Shaping a minibinder against a Granulibacter outer membrane protein

A tryptophan on a loop marks this site on the target, an outer membrane protein from Granulibacter bethesdensis. Beside it lie strands bearing aromatic and charged side chains, and a helix with a nonpolar patch.

Target sequence: MQTMTRVDRNGFDRTGRFRSFGQRMAGILSVAGLLLLTACFHHPAQNYFIFFAPDASQPKADSLPILKVAVTYAKDHPDQNIIVVGYTDPVGSAKDNHDLSEERADTIRKDLIKAGIPQARITARGHGQTQPEWNNQESRRVEIRFEHP

Starting binder, 79 residues: DEKLLEKLKKRFPPDRARIIYDIAKNAKEQKAKAEALKDKPDSPEAKFANLIINSLKAQIENIVGDDKKAKKAIKEYLQ

Computed backbone of the complex, before any changes:
Amino acid sequence: MQTMTRVDRNGFDRTGRFRSFGQRMAGILSVAGLLLLTACFHHPAQNYFIFFAPDASQPKADSLPILKVAVTYAKDHPDQNIIVVGYTDPVGSAKDNHDLSEERADTIRKDLIKAGIPQARITARGHGQTQPEWNNQESRRVEIRFEHP
Amino acid sequence: DEKLLEKLKKRFPPDRARIIYDIAKNAKEQKAKAEALKDKPDSPEAKFANLIINSLKAQIENIVGDDKKAKKAIKEYLQ
Repeated sequence: MQTMTRVDRNGFDRTGRFRSFGQRMAGILSVAGLLLLTACFHHPAQNYFIFFAPDASQPKADSLPILKVAVTYAKDHPDQNIIVVGYTDPVGSAKDNHDLSEERADTIRKDLIKAGIPQARITARGHGQTQPEWNNQESRRVEIRFEHP
Repeated sequence: DEKLLEKLKKRFPPDRARIIYDIAKNAKEQKAKAEALKDKPDSPEAKFANLIINSLKAQIENIVGDDKKAKKAIKEYLQ
């Protein structure tokens, strides 16, 4: 099939199809790869922060409106997956802090699901404690990170 | 656009400065929404936008504390 070698216009030959297909795939992959690297290197598509009192696995009341904003954003962007990461301050044992960070992340994951966000879009994990130089109040948080499509 | 982030990095560790900056950016977006609704200040949408702005400002103040230079930079950014 002679269109194999003629697929510069992005049809395919078969093997010209394969060449044209591969060229389009390579082009798509290159652009997507660049965008993904930029997103990973700089910022998620969007992110929100939910804060917690010491030892609490439920959000502070002043973070509840922010959780609602995150839900609205999630519904407006159904093609974006959601990473939920919990953190603690460094007070206490590393194991207890990891467990608490997991519990905080799971609380927010459950809140998102209850608000109607499909479970398949959400990955939740605990990070454990933050570095000691951080303010303890800001360390006690969940980050809700939206991935680029 | 990253002028605020650079100012914050002079006062806070980089990851902490990024958190403050991201919250401030979210507040600026909500402020733009509230300004679009200033002809309807009693509407539920306008009241909710202001509630969110206040919640985001409280998060910033909790992290920034009494750092007057950081507070000034954030106020200028949110104008």

Binder helix 2 runs from that tryptophan, W134, across target strand residues Q46 to F51. Helix 3 covers target P65, I66 and V69 and reaches F51 and E138. All structures and binding effects here are computed, not measured. Each round mutates the baseline, the best design so far.

Round 1. Swapping in E29R/F48I is predicted to weaken binding. In the baseline, binder E29 on helix 2 hydrogen-bonds to target Q46, and F48 on helix 3 rests against target K68. The variant has no reliable modelled pose, so neither the charge reversal nor the missing ring can be singled out.

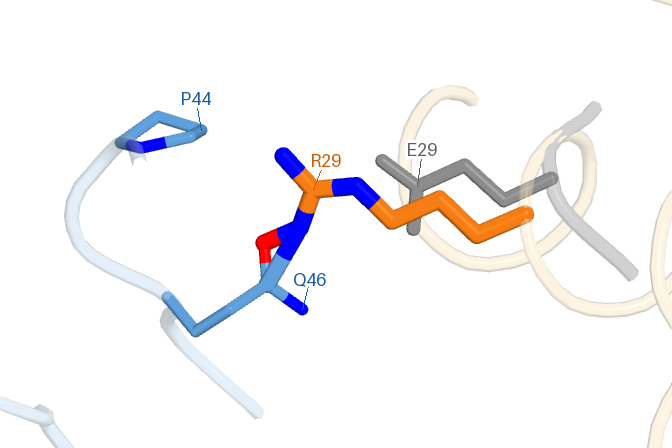
E29R near target P44 and Q46, with the old side chain gray, the new one orange and target residues blue. In every panel, a dashed line is a polar contact in that particular model; the text follows the consensus of the predictions, so the two can differ.

Round 2. Basically, Q59E/N62L pushes predicted binding sharply downward. Binder Q59, on helix 3, hydrogen-bonds to the target's F49 backbone and S63 while touching F51; binder N62 meets target Q137. Glutamate replaces a hydrogen-bond donor with a charge, a plausible cost, but the pose is uncertain and leucine may contribute.

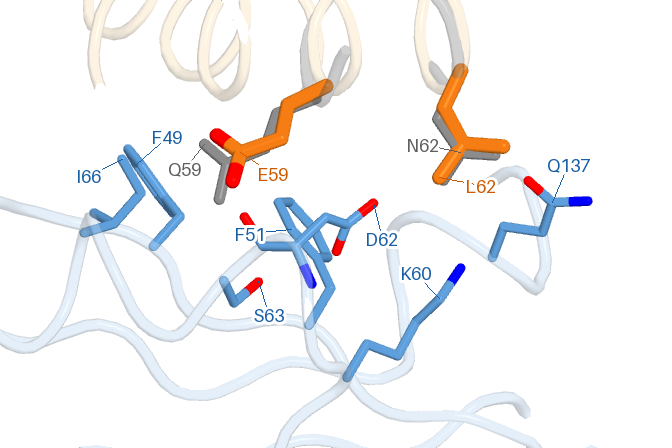
Q59E/N62L laid onto the baseline pose, near target F49, F51, S63 and Q137.

Round 3. Under I19Q/N26H, computed affinity goes down. On helix 2, I19 nestles among target F49, W134 and R141, while N26 hydrogen-bonds to the target's N47 backbone and leans on Y48. Polar glutamine may suit those aromatic neighbours poorly, although the new contacts are unresolved.

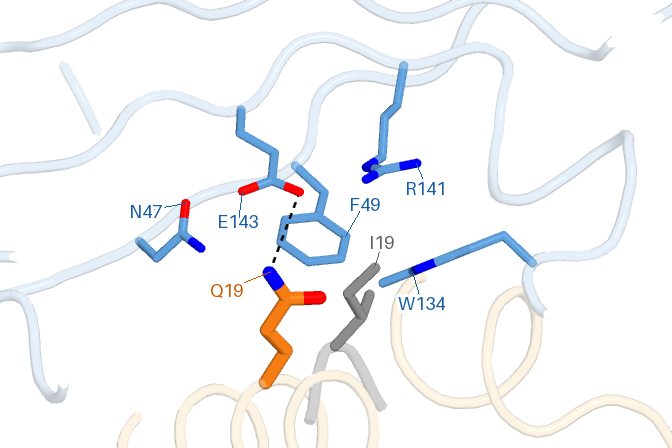
I19Q among target F49, W134 and R141.

Round 4. Swapping in N26H/E29A is expected to leave a weaker binder. Both mutations replace side chains that hydrogen-bond to the target strand, at N47 and Q46 respectively. Alanine cannot offer such a bond and histidine has a different geometry, but no dependable structure shows which matters.

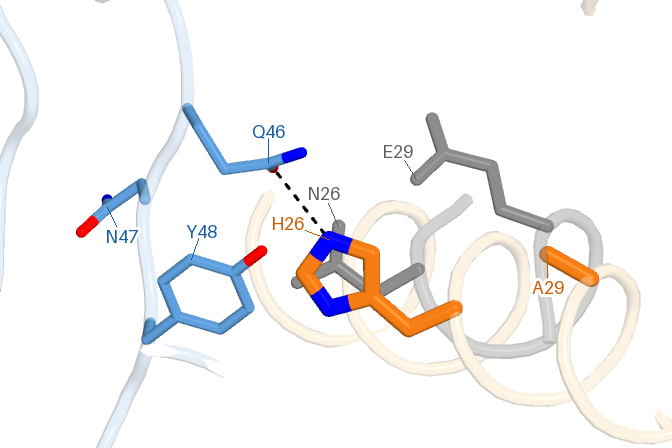
N26H/E29A beside target Q46, N47 and Y48.

Round 5. Q59Y pushes modelled binding far downward. This single mutation shows that binder position 59 is sensitive in its own right. The variant cannot be placed with confidence, but tyrosine may be too bulky for the space glutamine occupies between target F49, F51 and S63.

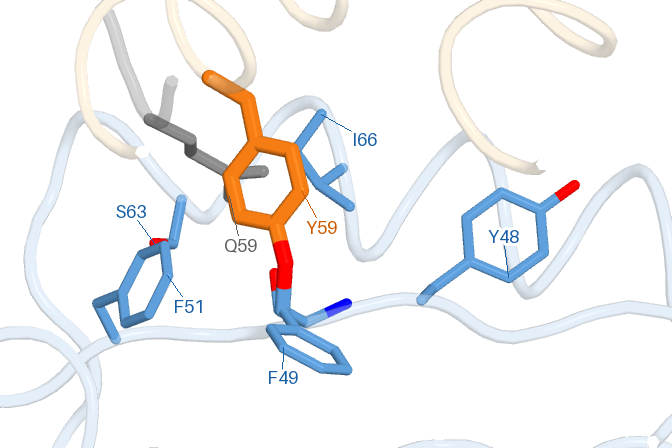
Q59Y with target F49, F51 and S63.

Round 6. Under Q59D, predicted affinity drops steeply, again without a trustworthy pose. Aspartate is smaller than glutamine, so bulk cannot be the whole explanation. The spot beside target F51 seems to prefer glutamine's combination of reach, shape and neutral polarity.

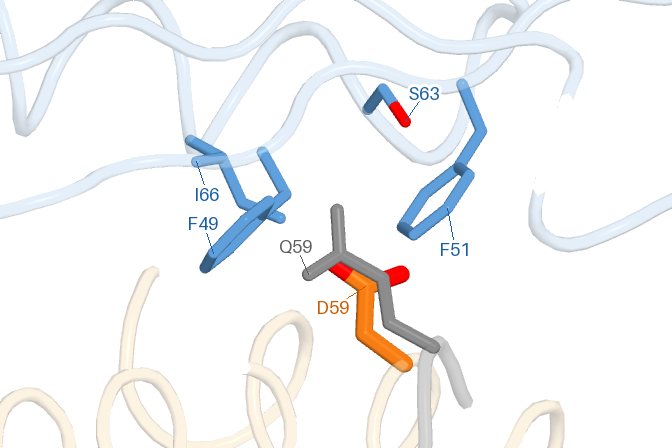
Q59D with target F49, F51, S63 and I66.

Round 7. Swapping in N26W lowers the expected affinity. A large ring might seem a good partner for target Y48, but it replaces the compact amide that bonds to the target's N47 backbone. That close polar fit probably matters more than added surface, though where the ring settles is unclear.

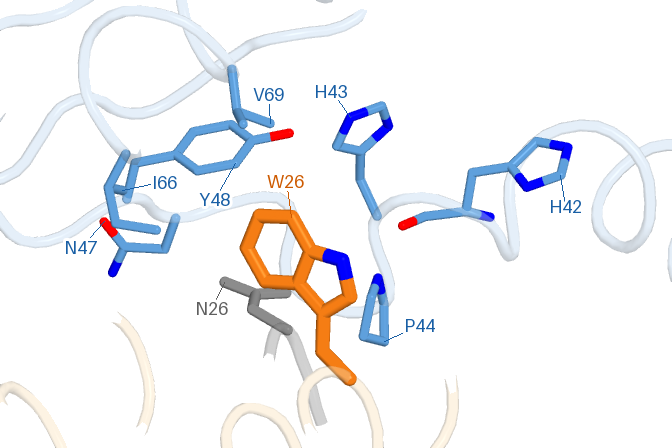
N26W near target N47, Y48, I66 and V69.

Round 8. Basically, Q30R/I63L pushes computed binding downward. Binder Q30 only grazes target V69, whereas I63 on helix 3 lies against target F51 and E138. Leucine branches differently and arginine adds charge, but with the pose unsettled, the contacts do not explain the loss.

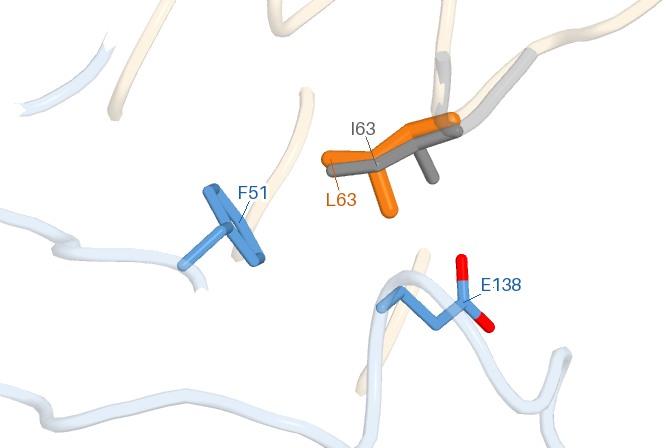
I63L laid onto the baseline pose, beside target F51 and E138.

Round 9. Under D15E/N62D, predicted affinity goes up. Binder D15 touches target W134; the longer E15 forms a salt bridge with target R141, despite approaching the negative E143. Binder position 62 trades packing against target Q137 for a backbone hydrogen bond with it, while sitting near the target's own D62. Binder I19 loses contact with W134. The new bonds may outweigh the repulsions, though neither mutation is tested alone. Both enter the baseline.

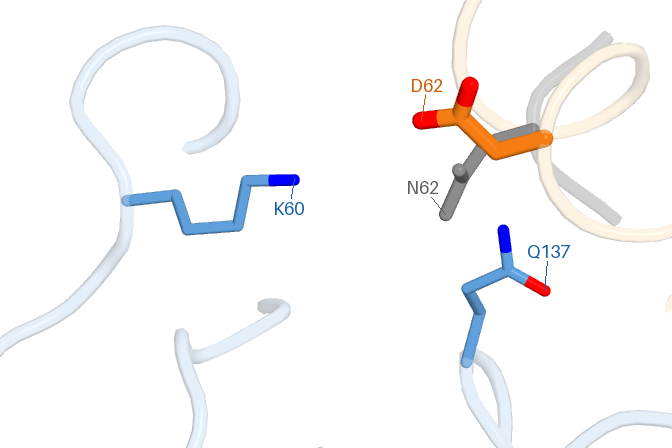
N62D near target K60 and Q137.

Round 10. Swapping in R18D is predicted to leave a weaker binder. R18, on helix 2, pairs with target E143 despite the nearby positive R141 and R145. Aspartate finds no stable partner, the binder shifts, and its E15 and R16 lose contacts with target R141 and N135, respectively. The arginine may help hold this end of the helix in place.

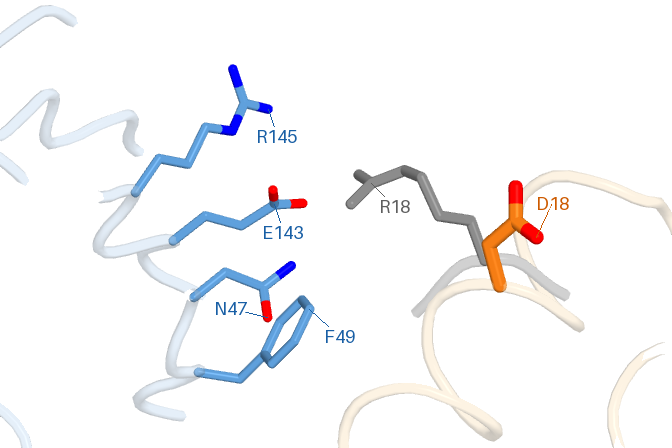
R18D near target E143 and R145.

Round 11. D22S/I52M pushes modelled binding steeply downward. Binder D22 hydrogen-bonds to target N47 and lies against it and F49, while binder I52 covers target P65 and V69. Serine offers less packing surface and methionine is more flexible, but no reliable structure separates these possible costs.

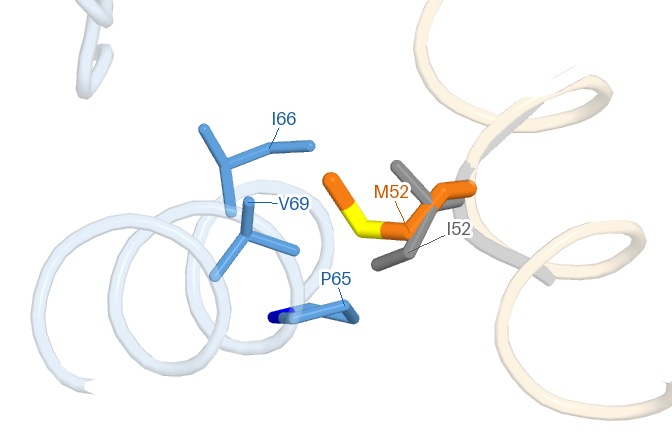
I52M laid onto the baseline pose, with target P65, I66 and V69.

Round 12. Under R18Q/N26E, computed affinity falls a long way. The binder gives up both the charge that pairs with target E143 and the amide that bonds to target N47. Either loss could hurt, and the resulting arrangement is uncertain.

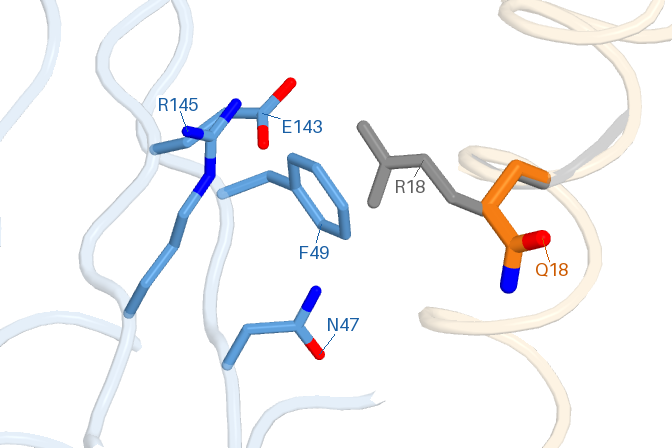
R18Q laid onto the baseline pose, near target E143 and R145.

Round 13. Swapping in N26S is expected to leave a much weaker binder. No clear pose emerges, but serine may be too short to reach the target's N47 backbone while touching Y48. With tryptophan also unfavourable, position 26 appears to need asparagine's particular size and bonding geometry.

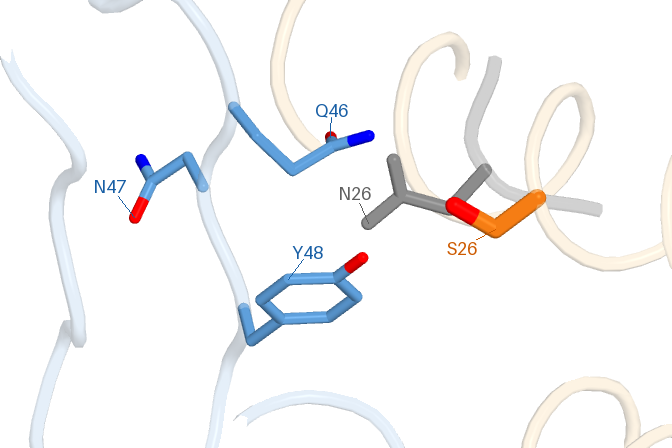
N26S beside target Q46, N47 and Y48.

Round 14. Basically, P13Y/Q59M pushes predicted binding far downward. In this baseline, binder loop residue P13 touches target W134, and Q59 meets the target's F49 backbone and F51. Methionine has similar length but no amide, while replacing proline may loosen the loop. Without a dependable pose, both explanations stay open.

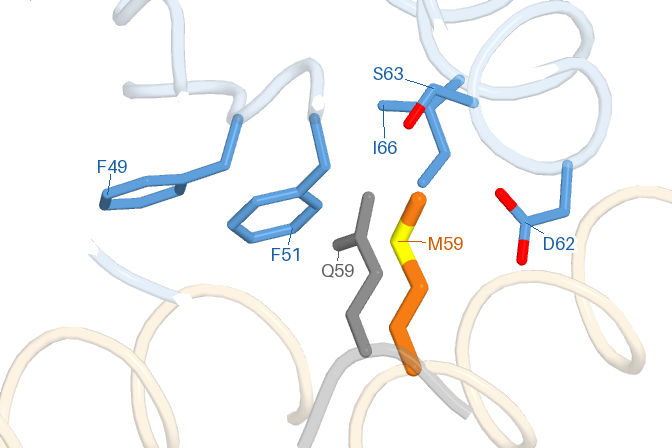
Q59M with target F49, F51 and S63.

Round 15. Under R18N/I19F, modelled affinity holds about steady. Binder F19 keeps isoleucine's contacts with target F49 and E138 and adds F51, W134 and R141. However, N18 has no lasting partner, the salt bridges to target E143 and R141 disappear, and binder R16 and I23 leave target N135 and F51. Broader packing may offset these losses. The baseline stays.

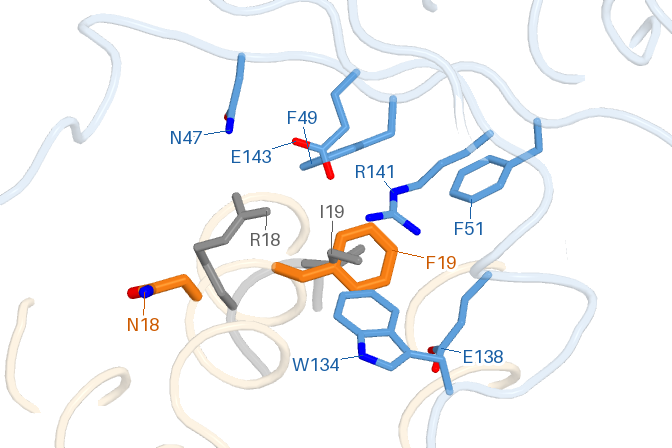
R18N/I19F among target F49, F51, W134, R141 and E143.

Round 16. Swapping in E15N/R16E is predicted to weaken binding greatly. Binder E15 pairs with target R141, and R16 pairs with target E138 while touching W134 and N135. Neutralising one charge and reversing the other could turn attraction into repulsion, though the variant's placement is unknown.

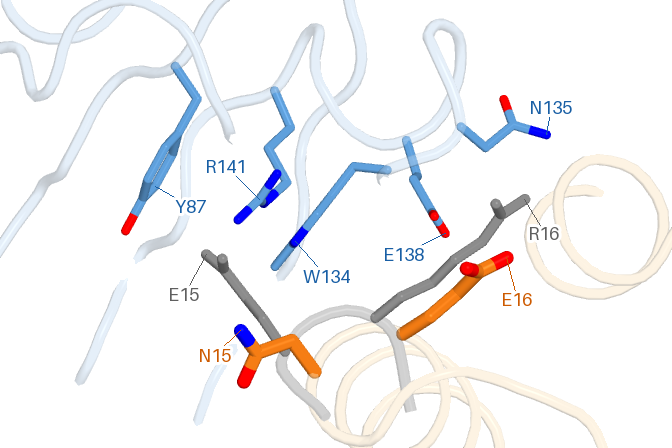
E15N/R16E near target W134, N135, E138 and R141.

Round 17. Basically, D22V pushes computed binding strongly upward. Valine, on helix 2, gives up aspartate's hydrogen bond to target N47 but still rests against N47 and F49. Stripping water from a carboxylate beside an aromatic ring probably costs more than that bond repays. V22 joins the baseline.

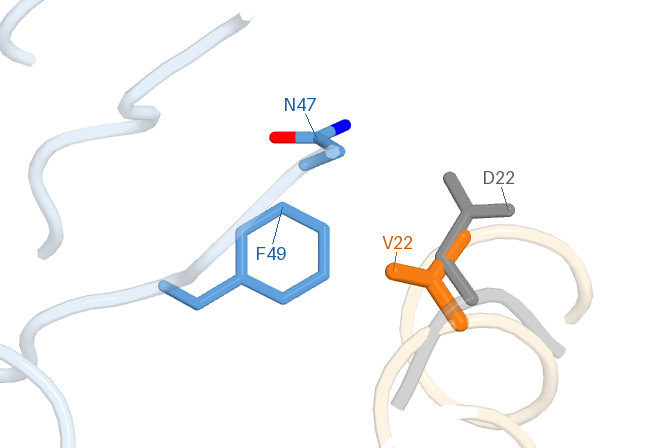
D22V beside target N47 and F49.

Round 18. Under V22E/I63L, predicted affinity goes down sharply. Binder E22 restores the hydrogen bond to target N47 and keeps the packing there. L63 touches target E138 as isoleucine does, and binder R16 loses contact with W134. The result fits a penalty for negative charge at position 22, although I63L may share the blame.

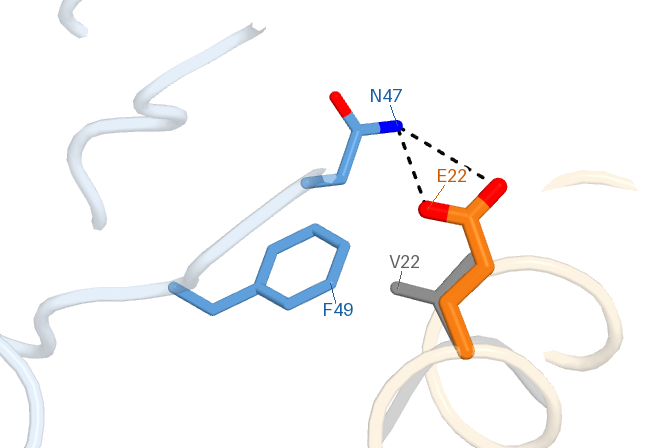
V22E beside target N47 and F49.

Round 19. Swapping in R16M/S55I is expected to leave a stronger binder. M16 stays against target W134 and E138 without arginine's salt bridge. On helix 3, I55 gives up serine's hydrogen bond to the target's D62 backbone and covers P65 as well as I66, which binder I52 now also touches. Binder Q59 loses its hydrogen bonds, and binder D62 no longer crowds target D62. Better nonpolar coverage may explain the gain, but neither mutation is isolated. Both are kept.

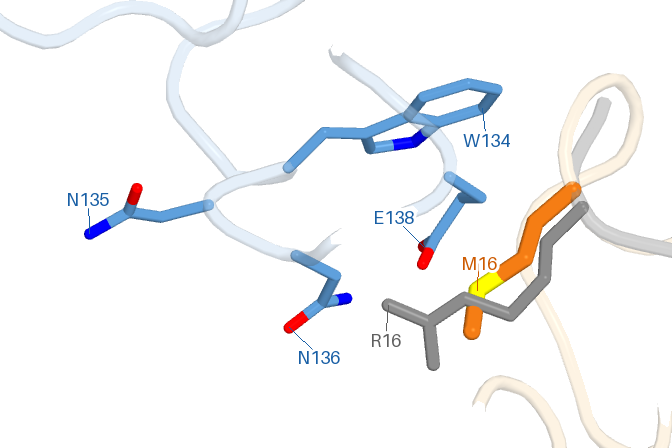
R16M near target W134, N135 and E138.

The best design carries D15E/R16M/D22V/S55I/N62D and is predicted to bind far better than the start, with a confidently modelled interface.

Final sequence: DEKLLEKLKKRFPPEMARIIYVIAKNAKEQKAKAEALKDKPDSPEAKFANLIINILKAQIEDIVGDDKKAKKAIKEYLQ

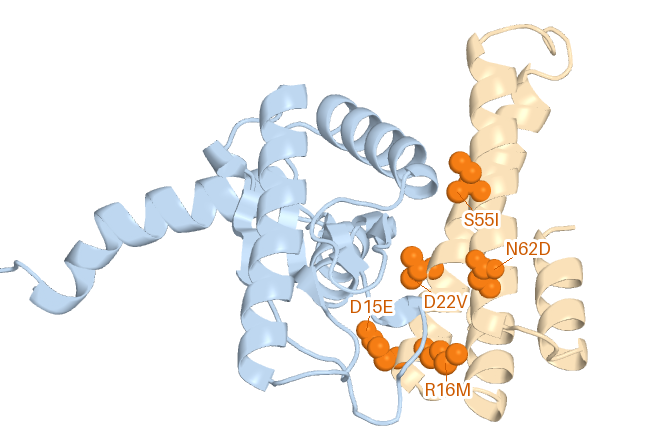
The final complex, with the target pale blue, the binder pale orange and side chains that differ from the start as orange spheres.

For this target, the predictions favour a nonpolar core. Binder I19, V22 and I23 cover target F49 and its neighbours, with valine at 22 the clearest single gain. Binder F48, I52, I55 and L56 cover the target helix from P65 to V69, while P13 and M16 rest against W134.

They also favour specific polar side chains: asparagine at binder position 26 for the target's N47 backbone, and glutamine at 59 beside target F51. Q59 has no hydrogen bonds in the final model, so its fit may matter as much as its bonding. At the edge, binder E15 and R18 complement target R141 and E143, and E29 bonds to target Q46.

The predictions argue against acidic residues at binder positions 18, 22 and 59, and against either enlarging or shrinking the amides at 26 and 59. Next to target F49, they favour a compact nonpolar side chain at 22 even at the price of a hydrogen bond.